# Mutations at the interface between a nanobody and a YlxP-like protein

An arginine, long and positively charged, stood on a strand of the YlxP-like protein from Bacillota, the target of this work. The site around it included a tryptophan, a hydrophobic stretch of strand, and several acidic residues. The binder was a nanobody (VHH) of 120 residues.

Target sequence: MYVGVQEVTGRVIGSSSLKDKRRVIQSGLTRIKNKFNLSVAEVGHQDDRQWTTLAMAGVGSDKSIVEKELRGALRLLEETDGLMILDTDVTFV

Starting nanobody: QVQLVESGGGLVQAGGSLRLSCAASGFTFSIKTWAWYRQAPGKQRELVAAINNRGNISYADFVKGRFTISRGNAKNTVYLQMNSLSVEDTAVYYCATLLDPSVINRKFYWGQGTQVTVSS

Predicted complex (target, then binder):
């Protein structure tokens, strides 16, 4: 059994309010949930107008499959207009 | 092995300008994001500016209008043009880069830093 956790630090570009940031973030989280078998949430900078820390976790019997899901979710975030990815970290428990 | 080398720091009077450069080597993957950070003595490291491979740019609020981040046509180089410098800009400036995230266990890479000192 493999449990993979990916933490992503980013900045919402051109945000003028916390509400604008949260709309970009919620859209990204929803698209990840719809496409991948991952649990996903904003876990840091929730009250920051521009910064965000997102986390996602996957479980499976095959490590490479969990890695592929985490990679796909990150790629989806990288293609999101208005979001700049600054750091990522992947840990298996 | 990935290496990031900053240059262009130094001593400048308030109101002056400096241009920082950072060159990356030692990898075969594309660079997704360049960033400049700074750290003054006794303070936490803070973002100055970032630019991604799609040309989107983000500046820290304290920087607007004074600094410009750009990528050089020379491969694997990022610049920071700093104008209208003040004593509060005195810090070690670090470049950082995020490689293509398709490489598992890769994350942000940092340079060793270049000192910028602004005298009044």
């Amino acid at each position: 059994m493999y449990v993979g956790v990916q933490e992503v630090t980013g900045r919402v570009i051109g945000s003028s309010s916390l509400k604008d940031k949260r709309r970009v973030i919620q859209s990204g989280l929803t698209r990840i949930k719809n496409k991948f078998n991952l649990s996903v949430a904003e876990v840091g900078h929730q009250d920051d107008r521009q910064w965000t820390t997102l986390a996602m976790a996957g479980v499976g019997s095959d490590k490479s499959i969990v890695e592929k899901e985490l990679r796909g979710a990150l790629r989806l975030l990288e293609e999101t207009d208005g979001l700049m990815i600054l750091d990522t970290d992947v840990t298996f428990v | 092995q990935v290496q990031l080398v900053e240059s262009g720091g130094g001593l400048v009077q308030a109101g002056g300008s400096l241009r920082l450069s950072c060159a990356a080597s030692g990898f075969t993957f594309s660079i997704k994001t360049w960033a400049w950070y700074r750290q003054a003595p006794g303070k936490q490291r803070e973002l100055v500016a970032a630019i991604n491979n799609r040309g989107n740019i983000s500046y820290a609020d304290f920087v607007k209008g004074r600094f410009t981040i750009s990528r050089g046509n020379a491969k694997n180089t990022v610049y920071l043009q700093m104008n209208s410098l003040s004593v509060e800009d005195t810090a070690v400036y670090y470049c950082a880069t995020l490689l293509d995230p398709s490489v598992i266990n890769r994350k942000f890479y940092w340079g060793q830093g270049t000192q910028v000192t602004v005298s009044s």

Residues are numbered sequentially along each chain, not by an antibody scheme. However plausible, the structures and binding effects described here were all computed, and none was measured.

In the starting model, the binder's CDR2 met target R11, I13 and M84 and formed salt bridges with target R49 and D81. Binder T33, in CDR1, hydrogen-bonded to the backbone of target I85, and framework L47 lay against target R11 and W51. CDR3 reached target I85, L86, E67 and R71. Each step made one mutation in the template, meaning the best design up to that point, and was judged against it.

## Step 1: A50Y

With A50Y, in CDR2, the design ranked far lower. The alanine had only grazed target M84 and L86, and with tyrosine the binder could not be placed on the target with confidence. A plausible reading is that the space beside this strand admitted a methyl group but not an aromatic ring. The template kept A50.

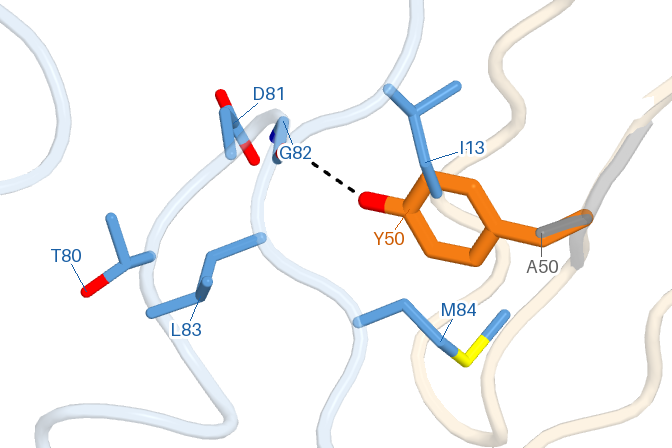
A50Y near target I13, D81, L83 and M84, with the old binder laid onto the new pose, the old side chain in gray, the new in orange and target residues in blue. Here and below, any dashes link polar atoms that lie close in one sampled model; the text counts only contacts that most of the models share.

## Step 2: L98W

The CDR3 mutation L98W left the ranking about where it was. Leucine had rested on target I85, whereas tryptophan also reached T88 and the helical residues L74 and E78, and binder I104 gained contact with target V90. There was evidently room for a large ring, but the extra packing brought no predicted benefit, and leucine stayed.

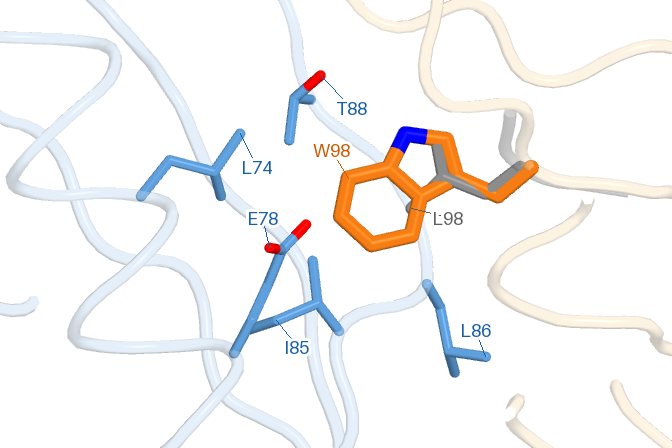
L98W with target L74, E78, I85, L86 and T88.

## Step 3: I57H

I57H, in CDR2, was expected neither to help nor to hurt. Both side chains merely brushed target I13 and M84, which may explain why a more polar residue mattered little. Elsewhere, binder I104 met target V90 and binder R106 met target L74. The mutation was not kept.

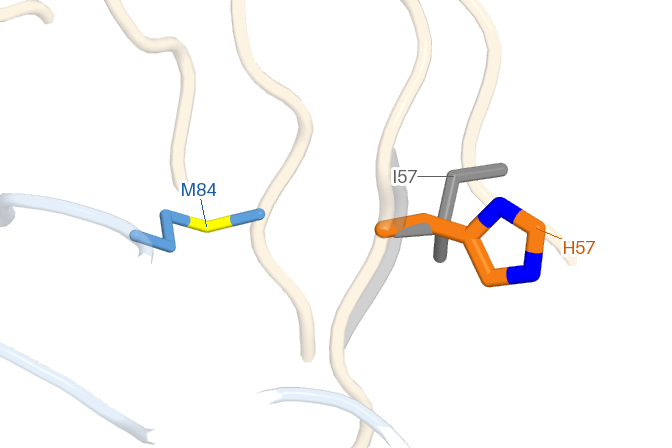
I57H beside target M84.

## Step 4: T33S

A design carrying T33S in CDR1 ranked about level with the template. Serine lost threonine's hydrogen bond to the backbone of target I85 and lay only loosely against I85 and L86. Binder R54 meanwhile gained a hydrogen bond to the backbone of target E79, perhaps offsetting the loss. Threonine was retained.

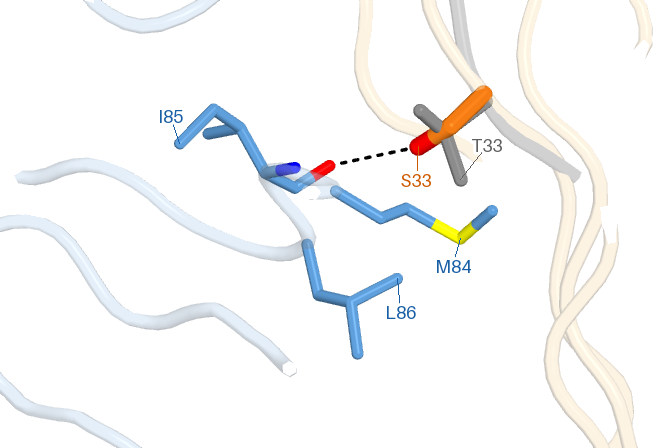
T33S with target M84, I85 and L86.

## Step 5: S58P

S58P, in CDR2, was expected to hurt severely. Serine had hydrogen-bonded to target R11 while resting against M84, and the proline variant had no reliable binding arrangement. Proline removes the hydroxyl, lacks an amide hydrogen and restricts the backbone, and this step could not separate those effects. The template was unchanged.

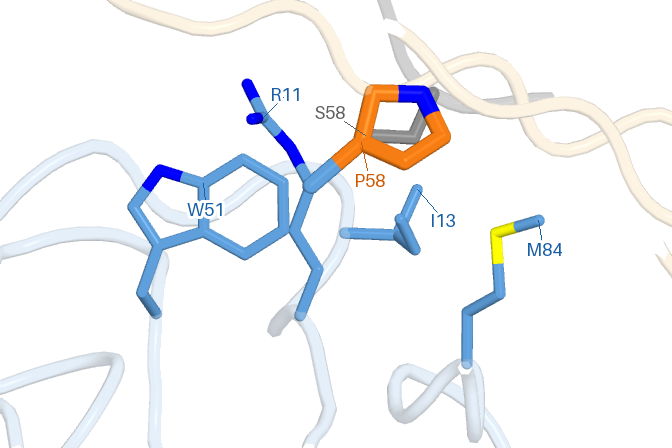
S58P among target R11, I13, W51 and M84.

## Step 6: F108L

F108L, in CDR3, ranked higher and became the template. Phenylalanine had lain against target L86, while leucine met the next residue along the strand, D87. Leucine cannot pair with a carboxylate, so the gain more likely reflected the fit of a smaller, branched side chain than any specific attraction.

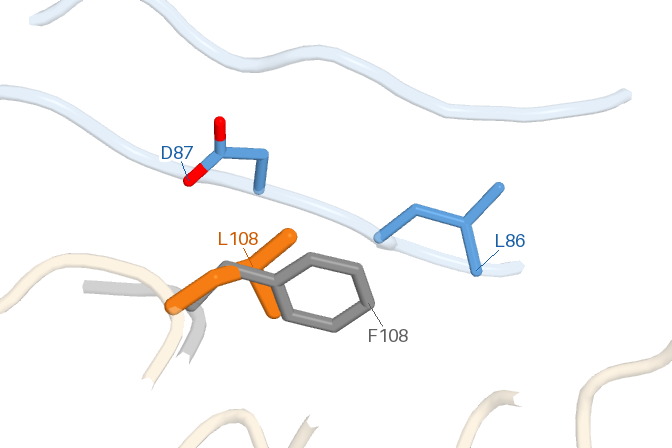
F108L beside target L86 and D87.

## Step 7: S58G

The CDR2 mutation S58G ranked far below the new template and was discarded. Serine had engaged target R11 and M84, but with glycine no dependable complex emerged. Glycine loosens a backbone where proline stiffens it, so their similar outcomes suggested a shared cause, the loss of serine's side-chain interactions.

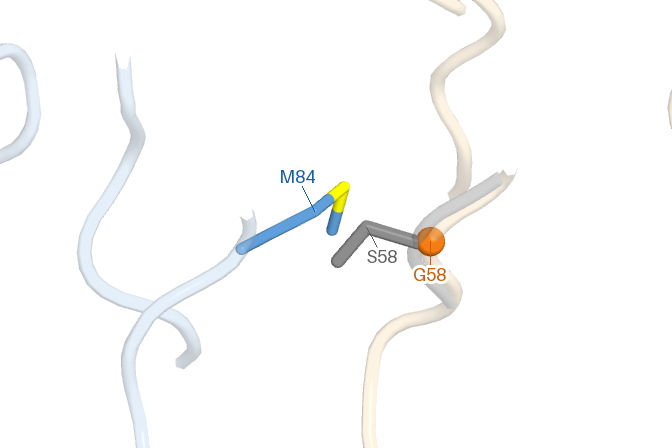
S58G near target M84, with the old binder laid onto the new pose.

## Step 8: A50W

Introducing A50W into CDR2 sent the design far down the ranking. Alanine's light touch on target M84 and L86 gave way to an uncertain placement of the whole binder. As with tyrosine, a large rigid ring probably could not fit between the two proteins. Alanine remained.

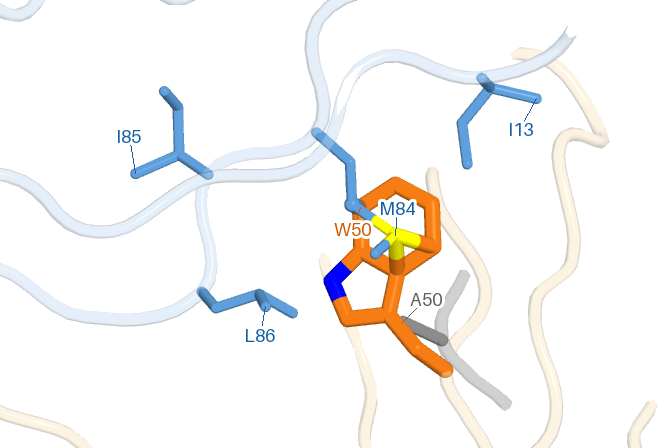
A50W with target I13, M84, I85 and L86.

## Step 9: A50T

A50T was also expected to hurt greatly and was not adopted. Threonine is only modestly larger than alanine, yet placing it beside target M84 and L86 left the binding mode unresolved. The limit at this position thus seemed strict, with even a small branched, polar side chain poorly accommodated.

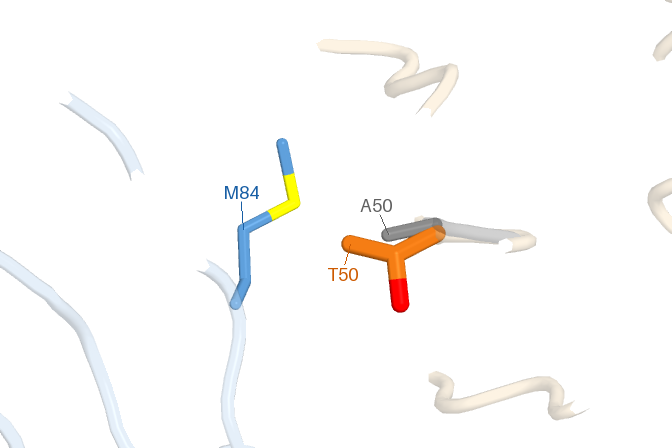
A50T near target M84, with the old binder superposed on the new pose.

## Step 10: T33L

T33L made little difference to the ranking. In this template the CDR1 threonine only skimmed target I85 and L86, whereas leucine settled against M84 and L86. Binder K32 gained a salt bridge with target E78 and binder L47 reached target L86, while binder L98 lost target D87. A nonpolar side chain appeared compatible with this hydrophobic strand but offered no net advantage, so T33 stayed.

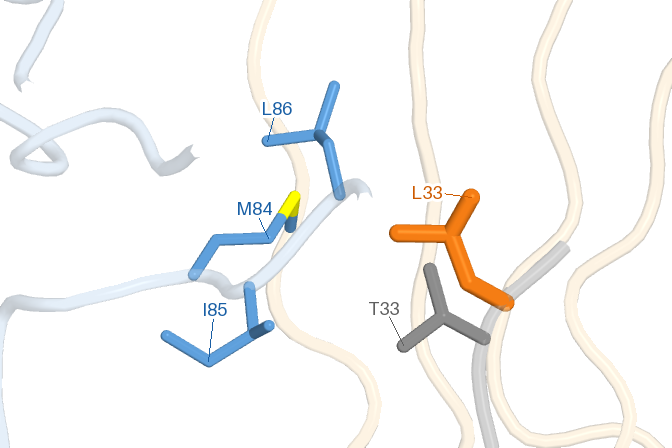
T33L alongside target M84, I85 and L86.

## Step 11: A50K

The A50K design ranked far lower and was set aside. Where alanine had sat just within reach of target M84 and L86, lysine yielded no trustworthy pose. Burying a charge there would be costly, but size was the simpler inference, since aromatic, polar and charged replacements had fared alike and all were larger than alanine.

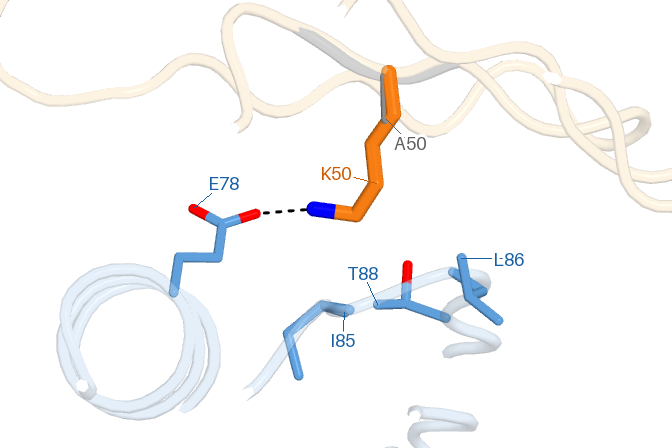
A50K with target E78, I85, L86 and T88, the old binder laid onto the new pose.

## Step 12: V103D

V103D, in CDR3, was expected to help, and it joined F108L in the template. Valine had made no consistent contact, whereas the aspartate residue formed a backbone hydrogen bond with target R71. Binder N105 also gained contact with target V90, and binder R106 with target L74 and T88. The loop may have settled more closely on the target. A negative charge near R71 could have contributed, although no salt bridge was seen.

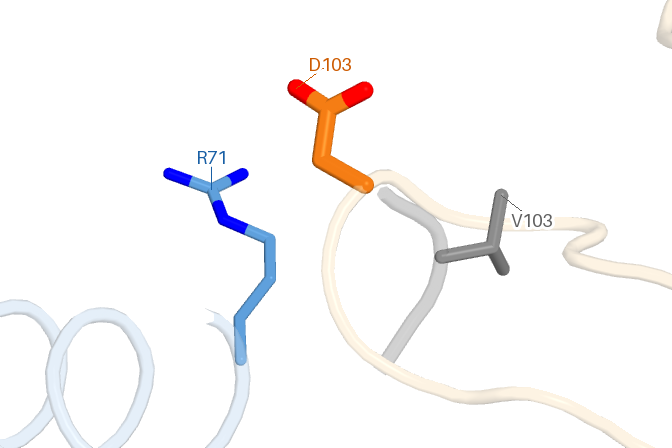
V103D beside target R71.

## Step 13: L98K

L98K ranked lower, so this CDR3 position kept its leucine. In the template, leucine covered target I85 and L86, while lysine touched T88 instead. Binder N105 lost target V90, and binder R106 lost both its packing against target L74 and a salt bridge with E78. Since tryptophan had been tolerated, the likely problem was a charge in place of hydrophobic surface.

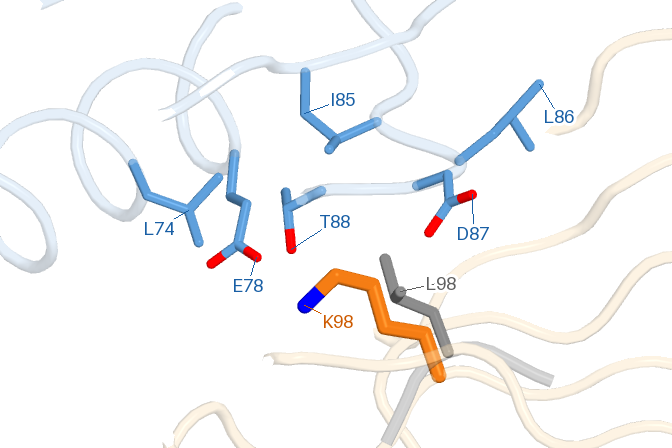
L98K among target L74, E78, I85, L86, D87 and T88.

## Step 14: N52I

A steep fall in rank followed N52I, in CDR2. Asparagine had lain against target M84, and the isoleucine variant could not be positioned reliably. Although isoleucine is ordinarily a good neighbour for methionine, its branched shape or the loss of the amide may have disturbed the loop. The contacts did not settle the cause, and N52 was retained.

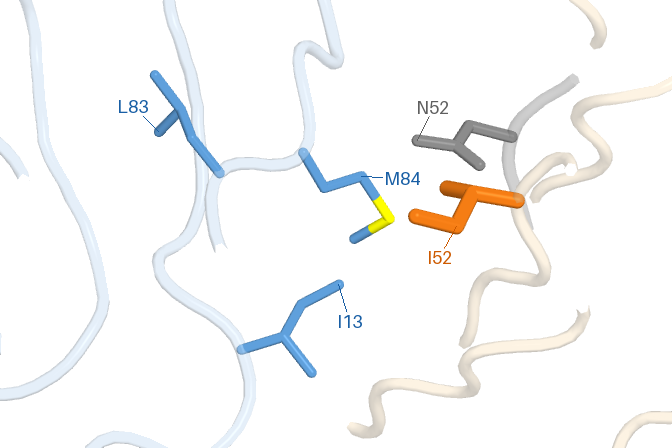
N52I with target I13, L83 and M84.

## Step 15: S58M

With S58M the design ranked far lower, and the template stood. Methionine spread across target R11, I13 and M84 but did not reproduce serine's hydrogen bond to R11, and binder N105 lost contact with target V90. Broader nonpolar contact apparently could not replace a polar partner for the arginine.

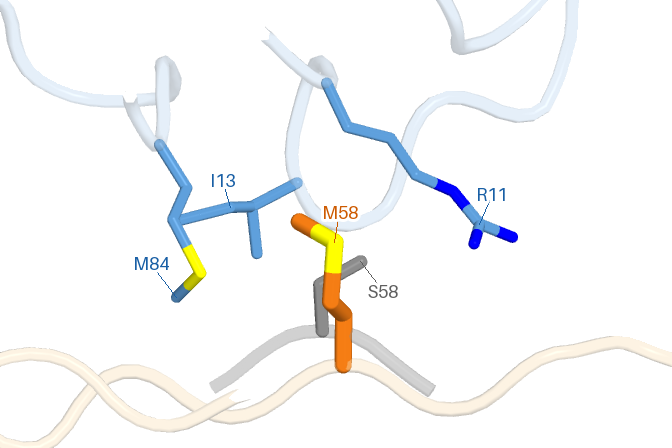
S58M with target R11, I13 and M84.

## Step 16: L108F

The reversion L108F was expected to hurt. The CDR3 side chain moved from target D87 back to L86, with no other change in contacts. This mirrored the earlier exchange and showed that the predicted preference for leucine held with binder D103 present. L108 remained in the template.

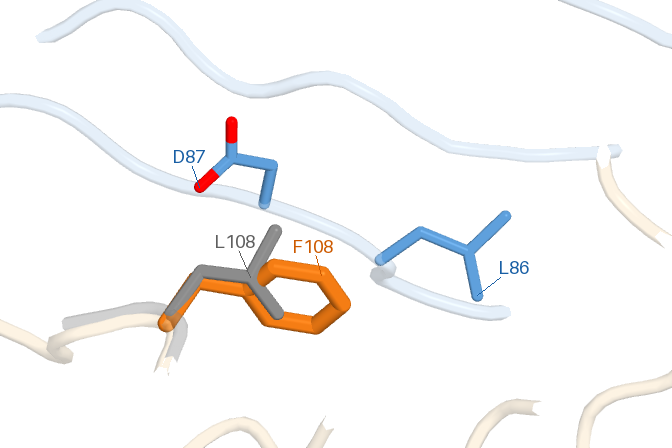
L108F next to target L86 and D87.

## Step 17: S58A

S58A ranked far below the template and was not carried forward. Alanine still touched target M84 but made no hydrogen bond to R11. Binder L47, N105 and R106 lost target R11, V90 and T88, respectively, although binder P101 gained target E78. Because alanine is serine without its hydroxyl, this was the clearest indication that the polar link to R11 mattered.

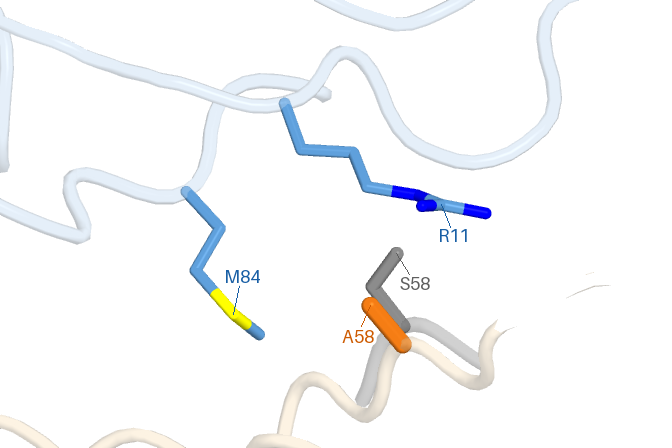
S58A beside target R11 and M84.

## Step 18: Y59W

The ranking scarcely moved with Y59W, in CDR2. Both residues made a backbone hydrogen bond with target R11, which probably explained why the choice of ring mattered little. Binder T33 exchanged its hydrogen bond to target I85 for contact with M84, and binder R54 bonded to the backbone of target E78. Tyrosine was kept.

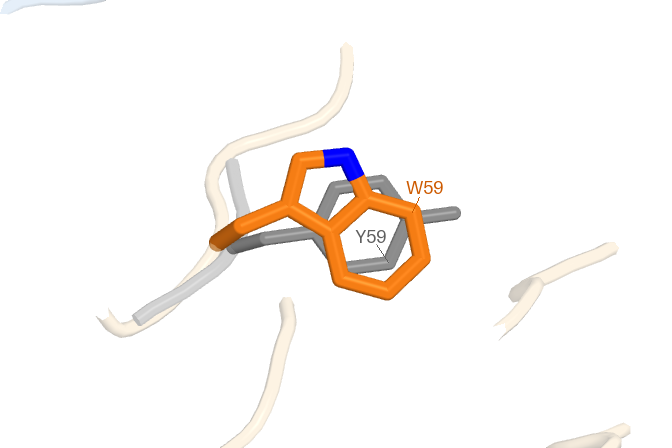
Y59W, with no target residue near enough to be drawn.

## Step 19: S58D

S58D ranked higher and entered the template. Aspartate replaced serine's hydrogen bond to target R11 with a salt bridge and fitted against R11, I13 and M84. Binder L47 gained target L86, binder A50 closed on target M84, and binder N56 shifted from target I13 to D81. One inference covered every variant at this position: R11 favored a side-chain oxygen as its partner, which proline, glycine, methionine and alanine lacked, serine supplied, and aspartate supplied with a complementary charge.

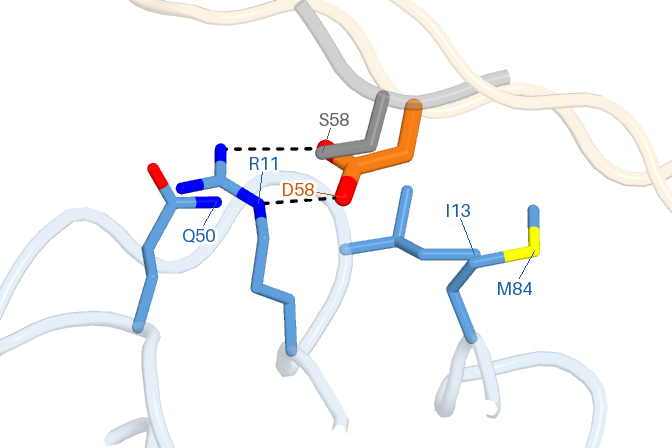
S58D among target R11, I13, Q50 and M84.

## The S58D/V103D/F108L design

The best design overall carried S58D/V103D/F108L. It ranked far higher than the starting nanobody, and its interface was predicted with confidence.

Final nanobody: QVQLVESGGGLVQAGGSLRLSCAASGFTFSIKTWAWYRQAPGKQRELVAAINNRGNIDYADFVKGRFTISRGNAKNTVYLQMNSLSVEDTAVYYCATLLDPSDINRKLYWGQGTQVTVSS

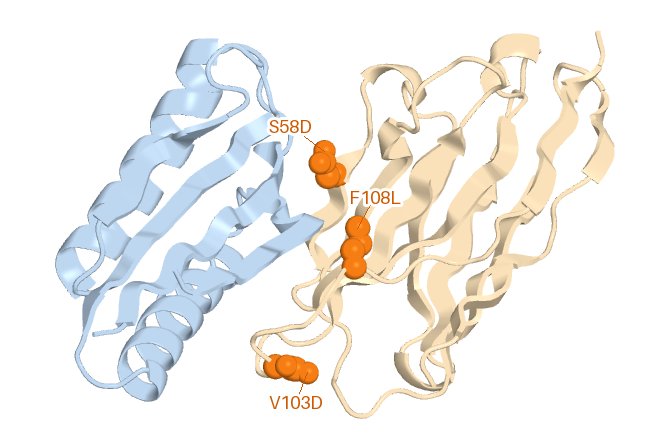
The whole final complex, with the target in pale blue, the binder in pale orange and the S58D/V103D/F108L side chains as orange spheres.

The predictions favored a binder whose CDR2 fitted closely around target R11 and M84. Binder position 58 called for a polar partner for the arginine, with aspartate preferred to serine. Position 50 was best left as alanine, although its starting contacts looked negligible, and position 52 favored asparagine over isoleucine. Salt bridges from binder R54 and D61 to target D81 and R49, respectively, persisted in the final model, as did the packing of binder L47, but these positions were never varied.

In CDR3, the predictions favored a hydrophobic residue at 98 against target I85, leucine over phenylalanine at 108, and aspartate over valine at 103, although the bond from D103 to target R71 was not evident in the final model. Binder positions 33, 57 and 59 tolerated the mutations tried without benefiting from them. The changes to avoid, all expected to weaken binding, were enlarging position 50, placing isoleucine at 52 or lysine at 98, and leaving target R11 without a polar partner at binder position 58.